# Side-chain replacements in a minibinder against a DUF4174 domain

The target is a DUF4174 domain-containing protein from Sphingomonas sp. AX6.

Target sequence: MVASLLPAALVLAAPQASAPVDAMRWEERVLLVFAPKERNAALSKQRKIVGSDGDGFRDRQLRIVEVVGESVSGARDYAPRLRQRYRIANDEFAAVLVGKDGTVKLRANRPIDTTQLFTTIDAMPMRQREMAAN

Starting binder sequence: DEEFFEALEQLAEDMIAESPENDNQPVPYMKRKLAEEGAEHGSPELGRLLAREAEEGKIETARDLLRRLRELRREERRA

Modelled complex:
């Protein structure tokens, strides 16, 4: 009984971090950010872009999953598996937007800004229904 | 049960619109979602029935789900 109160508070942040990317299909949109190492200029830029409008990401149910070296944050998943699935080499930066249907909507070898991300997402049928329901 | 049917039919229609050629649903997701929506909309037995049919392979796509919801809704209206 006590566990139900703590999981509810953690559900907004922790349970989605405890799932693989495939389990996010139909639940949320995903921005995958691949980099070979923490000290990567494009990774730093992408993090700054993400931080510049956190509410915009939240409003669109857009989760950030980072794959840096062998580390994965934002999902319980494995770096080699994600790189193989999305065809990203170990030594490259990539940003990949995955829609709620699980398909790739954007792929870039440089950071994607919020204008491109949000314009792409806001054209999707489920997003348009979400906005109309508000 | 009408609230459940309206909500789930709308969900299925939204999925079809989002990905018309890829409306296939993973069985674990479908089972969880149908049970959750059943409980949320006061129709837990319908949610469990549909979750079981998804596990049995009778409901594989959003189109399958929409068809089945409409069948059950018609059967309820006749009863």
């Amino acid at each position: 009984m006590v566990a139900s109160l703590l999981p509810a508070a953690l559900v907004l942040a922790a349970p989605q971090a405890s799932a693989p990317v495939d389990a996010m299909r139909w639940e949320e949109r995903v921005l995958l950010v691949f980099a070979p190492k923490e000290r990567n200029a494009a990774l730093s830029k992408q993090r700054k872009i993400v931080g510049s409008d956190g509410d915009g990401f939240r409003d669109r149910q857009l989760r950030i999953v980072e794959v840096v070296g062998e580390s994965v944050s934002g999902a319980r998943d494995y770096a080699p598996r994600l790189r193989q699935r999305y065809r990203i080499a170990n030594d490259e930066f990539a940003a990949v937007l995955v829609g709620k249907d699980g398909t790739v909507k954007l792929r870039a070898n440089r950071p994607i800004d919020t204008t491109q991300l949000f314009t792409t997402i806001d054209a999707m049928p489920m997003r348009q229904r979400e906005m109309a329901a508000n | 049960d009408e609230e459940f049917f309206e909500a789930l039919e709308q969900l299925a229609e939204d999925m079809i619109a989002e990905s018309p050629e890829n409306d296939n649903q993973p069985v674990p997701y479908m089972k969880r979602k149908l049970a959750e929506e059943g409980a949320e909309h006061g129709s837990p037995e319908l949610g469990r029935l549909l979750a079981r049919e998804a596990e049995e392979g009778k409901i594989e796509t959003a189109r399958d789900l929409l068809r089945r919801l409409r069948e059950l809704r018609r059967e309820e209206r006749r009863a």

All structures and effects on binding here are computed predictions, presumably reasonable estimates but not measurements.

## 1. Y29W

Binder Y29, in helix 2, rests against target W26 and E27. Probably, Y29W leaves the binder holding the target about as tightly as before. The tryptophan still meets target W26 but loses E27, so the larger ring seems to offer no net advantage. The starting design remains the running best.

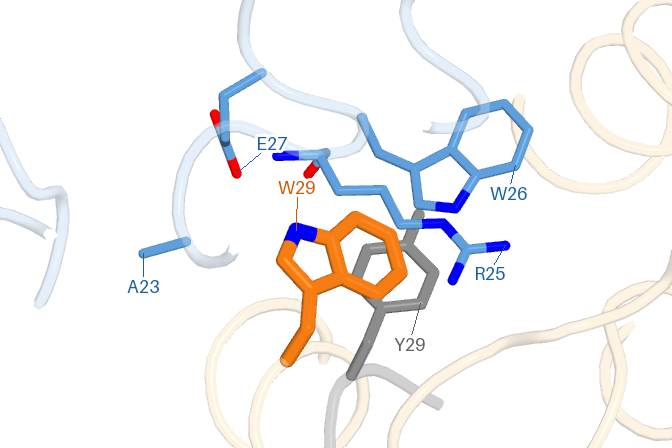
Y29W beside target W26 and E27, with the old side chain gray, the new one orange and target residues blue. In every panel, a dashed line is a polar contact in that particular model; some don't hold up in repeat predictions, and the text doesn't count them.

## 2. E18M

Binder E18, in helix 1, lies against target W26 and M126 and hydrogen-bonds to the M126 backbone. E18M probably impairs binding severely, and it is dropped. The variant has no reliable placement on the target. Methionine has a similar reach but no carboxylate, which suggests that the hydrogen bond anchors the helix.

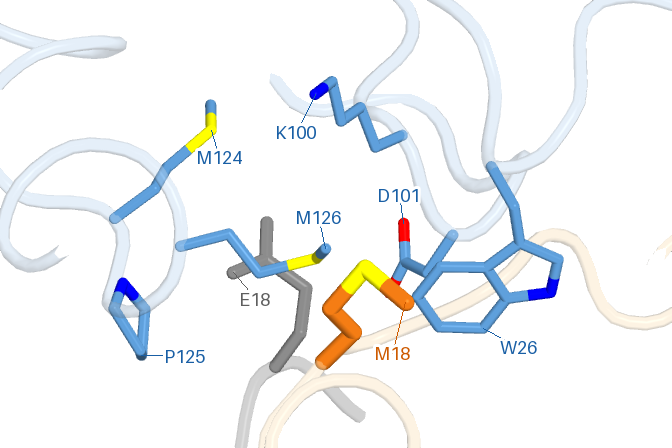
E18M, overlaid on the earlier pose, near target W26, P125 and M126.

## 3. M15Y, E18M and Q25F

Binder M15, in helix 1, contacts target W26, and the binder's loop residue Q25 both touches and hydrogen-bonds to it. E18 again gives way to methionine. Where these replacements are made, predicted affinity falls steeply, and none is kept. No dependable complex emerges. Since E18M does this alone, we learn little about the two aromatic rings.

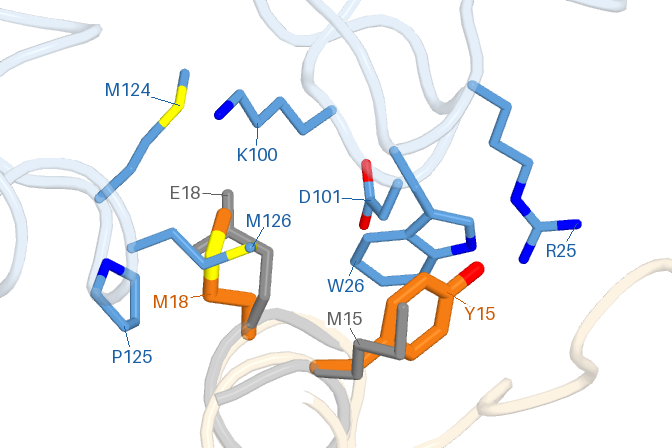
E18M and M15Y, overlaid on the earlier pose, near target R25, W26 and M126.

## 4. S19V

Binder S19, in the loop after helix 1, touches and hydrogen-bonds to target D101. With S19V, binding is expected to decrease sharply relative to the running best, so serine stays. The variant's position on the target is uncertain. A likely reason is that valine puts a branched, nonpolar group beside a carboxylate that needs a polar partner.

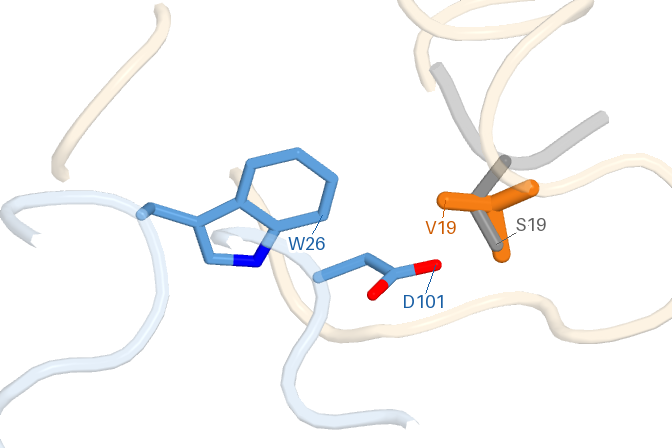
S19V beside target W26 and D101.

## 5. Q10E, N22L and R32Q

Binder Q10, in helix 1, leans on target R129. The binder's loop residue N22 shares a backbone hydrogen bond with target R25, and its R32, in helix 2, forms a salt bridge with target E27. As far as predicted binding goes, this set is strongly detrimental and is discarded. No trustworthy arrangement is found. Losing the salt bridge could matter, but the three effects cannot be separated.

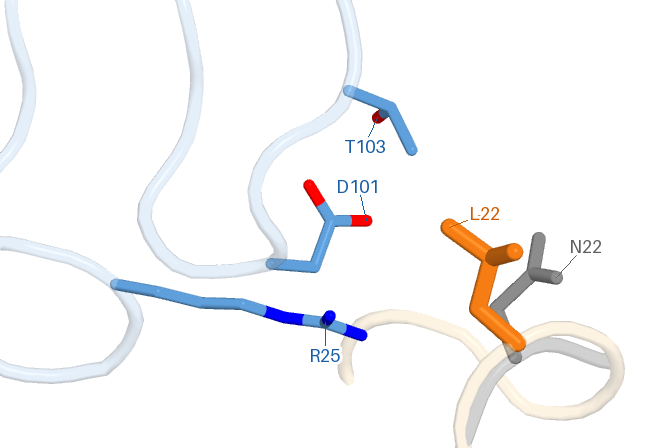
N22L near target R25, D101 and T103.

## 6. D14N, E18D and Y29F

Binder D14, in helix 1, forms a salt bridge with target R129. E18 bonds to the target's M126 backbone, and Y29 meets target W26 and E27. These replacements render the binder far less sticky in the prediction, and all are set aside. The complex is no longer well defined. Each looks conservative, yet aspartate may be too short to reach the backbone as E18 does. The lost charge at 14 or hydroxyl at 29 could also contribute.

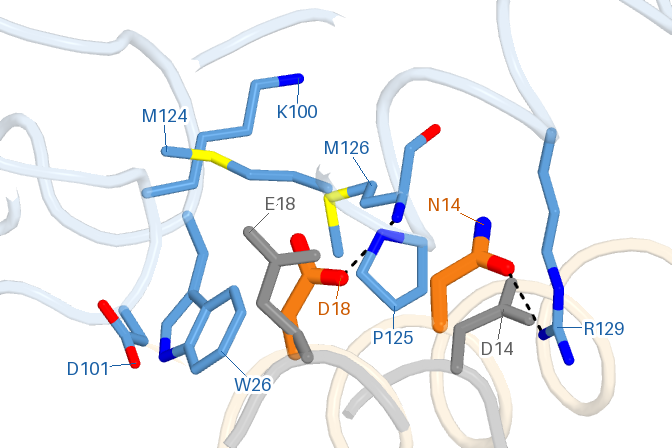
E18D and D14N near target W26, M126 and R129.

## 7. S19R

Binder S19 offers its hydroxyl to target D101. Probably, S19R leaves the binder attached about as tightly, and the running best is unchanged. Arginine forms a salt bridge with D101, and binder N24 gains a hydrogen bond to that residue's backbone. Binder N24 and Q25 settle against target R25, while Q25 stops packing against target W26. Taken with S19V, this suggests that a polar partner for D101 matters more than size.

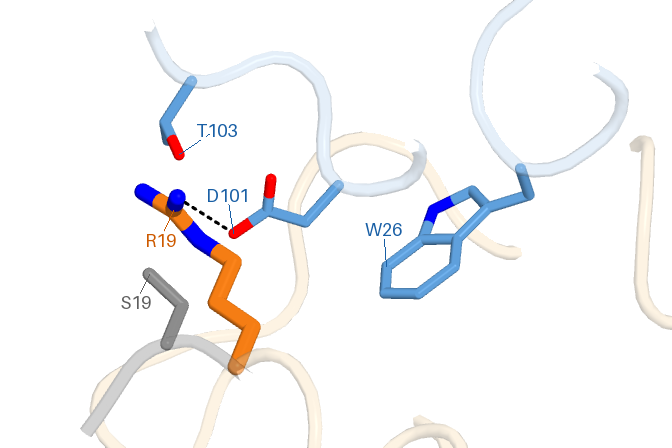
S19R beside target W26, D101 and T103.

## 8. E18L, Q25L and R32H

Binder E18 hydrogen-bonds to the target's M126 backbone, Q25 hydrogen-bonds to target W26, and R32 pairs with target E27. This combination probably impairs binding greatly and is not retained. The variant finds no convincing fit. Leucine cannot make either side-chain hydrogen bond, and histidine is short and mostly uncharged. The result agrees with a need for E18 without isolating it.

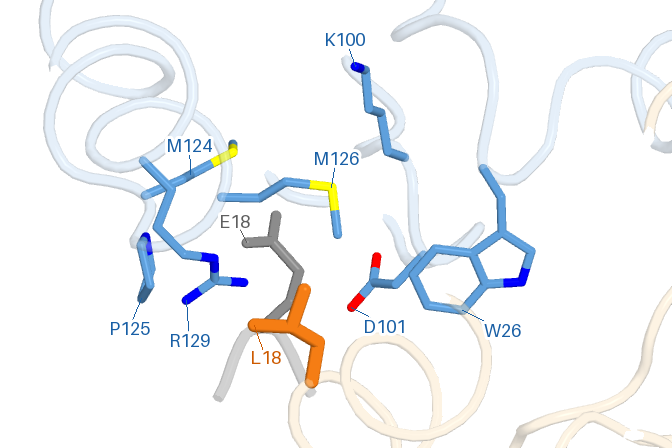
E18L near target W26, D101 and M126.

## 9. P26A

Binder P26, in helix 2, only grazes target R25. Where P26A is made, predicted affinity climbs, and this variant becomes the running best. The alanine brushes target W26, and binder Q25 shifts its packing from target W26 to R25. These small changes hardly explain the gain. Removing proline's ring may let the start of the helix settle more comfortably.

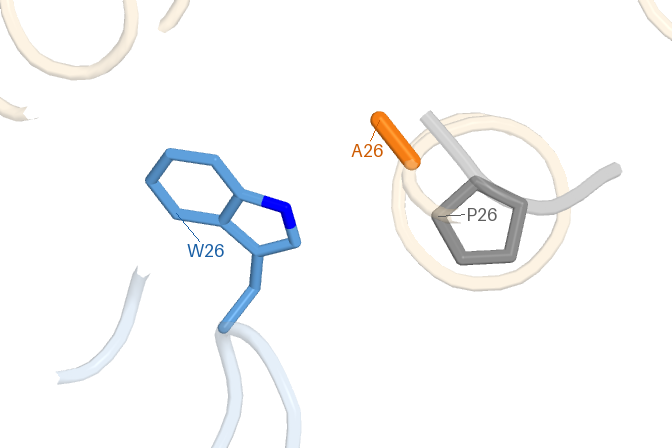
P26A beside target W26, with the old binder overlaid on the new pose.

## 10. D14A, R32K and K58R

Binder D14 and R32 form salt bridges with target R129 and E27, respectively. K58, in a binder loop, has no lasting contact with the target. With these replacements, binding is expected to increase relative to the running best, and all three are carried forward.

Binder K32 keeps the bridge to E27, and R58 still makes no steady contact. A14 gives up its bridge but nestles against target M126 and R129. Binder L11 now reaches both, and M15 reaches M126, although Q10 leaves R129. The small alanine plausibly allows closer nonpolar packing, but it is not tested alone.

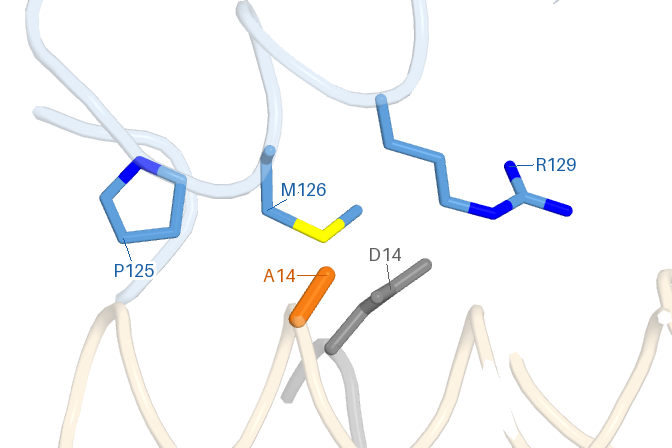
D14A beside target P125, M126 and R129.

## 11. A17R, D23Q and Q25G

Binder A17, in helix 1, sits against target P125. In the binder's loop, D23 has no stable target contact, and Q25 now only skims target R25 and W26. As far as predicted binding goes, this set is beneficial, and it becomes the running best.

Binder R17 stays against P125, Q23 lightly touches target W26, and G25 remains marginal. Binder N24 gains packing against target R25, while E18 loses some against target D101 and P125. Glycine may help the loop adjust, but the contacts identify no single cause.

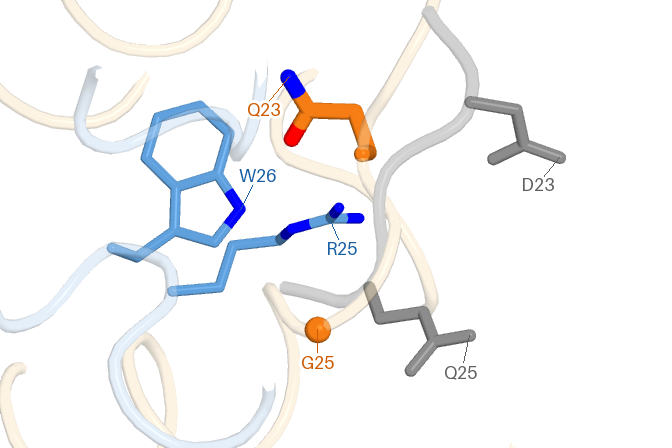
Q25G and D23Q near target R25 and W26.

## 12. R17Y, A26Q and E37G

Binder R17 contacts target P125, and binder A26 now rests on target W26. E37, in helix 2, just brushes target R129. These replacements are predicted to render the binder much less sticky, so the running best stands. The variant cannot be placed with confidence. Glutamine might crowd target W26, glycine might weaken the helix, or tyrosine might fit poorly.

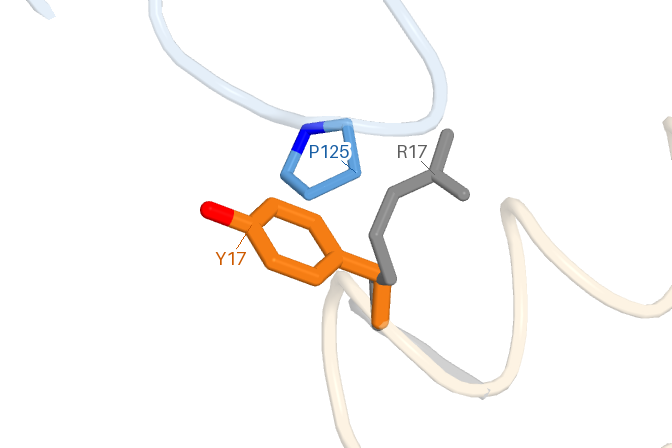
R17Y, overlaid on the earlier pose, beside target P125.

## 13. A14E

Binder A14 fits against target M126 and R129. Probably, A14E leaves the binder holding the target far less tightly, so alanine stays. Glutamate touches R129 without forming a salt bridge and loses M126. Binder L11 also loses M126, and Y29 loses target E27, although binder K33 is no longer close to the like-charged R129. A longer, charged side chain seems to disrupt the close packing, which supports a role for D14A in variant 10.

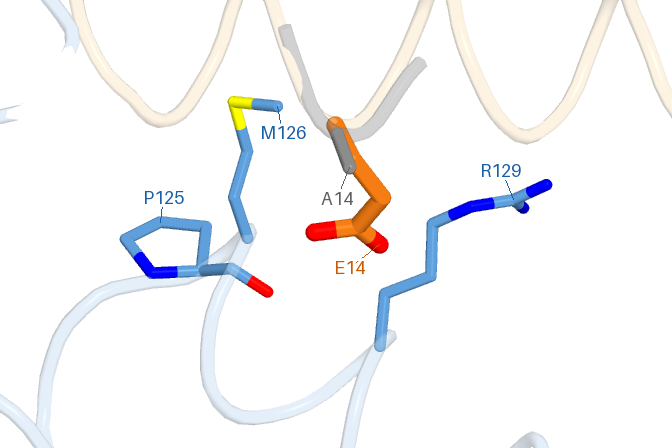
A14E beside target P125, M126 and R129.

## 14. R17A

Binder R17 lies against target P125, and this replacement restores the original alanine. R17A probably makes little difference to binding, and the running best keeps arginine. Alanine reaches P125 too, so the long, charged side chain appears dispensable. The gain in variant 11 therefore more likely comes from the loop replacements.

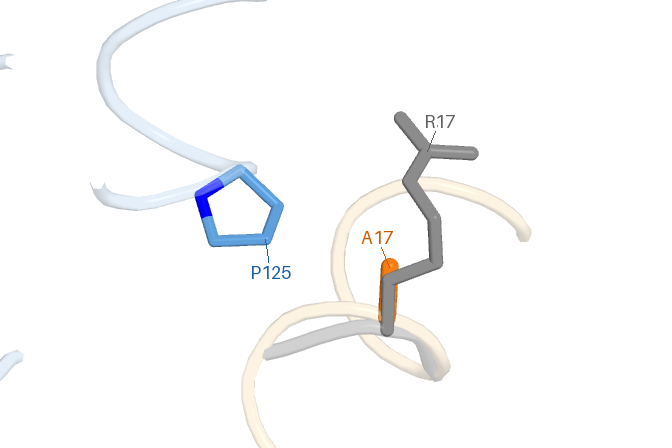
R17A beside target P125.

## 15. L11V, A26M and Y29R

Binder L11 contacts target M126 and R129, A26 contacts target W26, and Y29 spans target W26, E27 and M126. Where these replacements are made, predicted affinity drops a long way, and none is adopted. No reliable binding arrangement remains. Shortening L11, enlarging A26 or removing the ring at 29 could each spoil the packing.

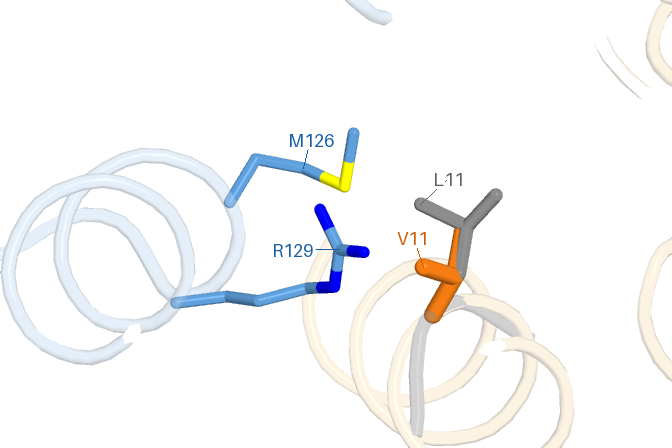
L11V, overlaid on the earlier pose, near target M126 and R129.

## 16. M15F, N24M and Y29W

Binder M15 and Y29 both touch target W26 and M126, and Y29 also meets E27. The binder's loop residue N24 lies against target R25 and shares a backbone hydrogen bond with target W26. For this variant, binding is expected to decrease greatly relative to the running best, which stays in place. The complex is poorly defined. Y29W is tolerated in the starting design, so suspicion falls on M15F or N24M, although tryptophan may fit this altered interface less well.

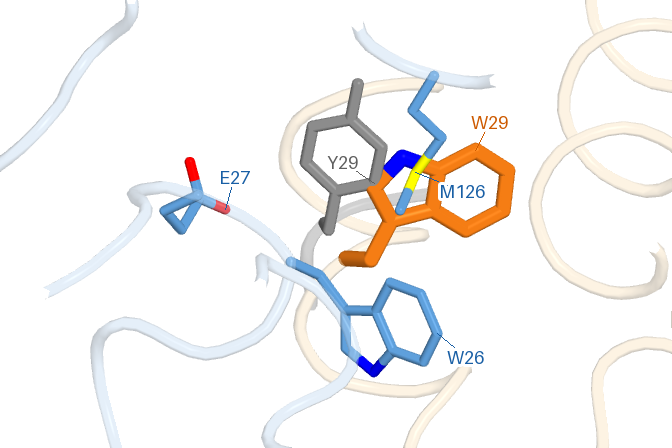
Y29W near target W26, E27 and M126.

## What the target wants from a binder

The best design overall is variant 11, which carries D14A, A17R, D23Q, Q25G, P26A, R32K and K58R. It has a confidently modelled interface and is predicted to bind far better than the starting design.

Final binder sequence: DEEFFEALEQLAEAMIRESPENQNGAVPYMKKKLAEEGAEHGSPELGRLLAREAEEGRIETARDLLRRLRELRREERRA

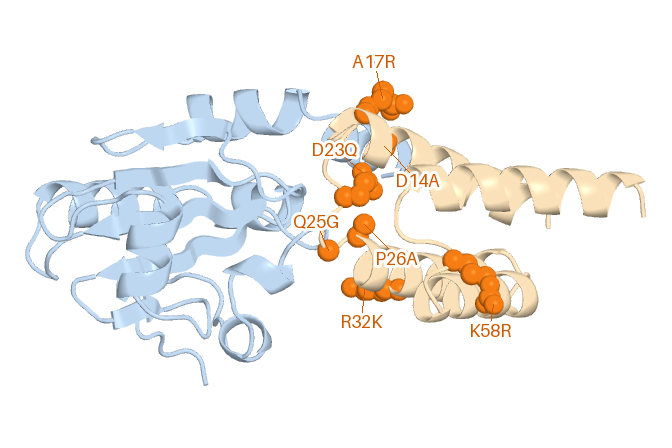
The whole final complex, with the target pale blue, the binder pale orange and side chains that differ from the start as orange spheres.

The predictions favor close, largely nonpolar packing around target W26, M126 and the stalk of R129. Binder L11, M15 and Y29 supply the bulk, with alanines at 14 and 26. Tryptophan can replace Y29 in the starting design, and either alanine or arginine at 17 serves against target P125.

They also favor a few well-placed polar groups: glutamate at binder 18 for the target's M126 backbone, serine or arginine at 19 for target D101, and a positive side chain at 32 for target E27. The binder's loop, with Q23 and G25, holds N24 against target R25 and W26.

The clearest things to avoid, on these predictions, are methionine at binder 18, valine at 19 and glutamate at 14, and proline at 26 fares worse than alanine. Long side chains at 26, aromatic rings at 15 and a shorter residue at 11 are also suspect, but they appear only in combinations.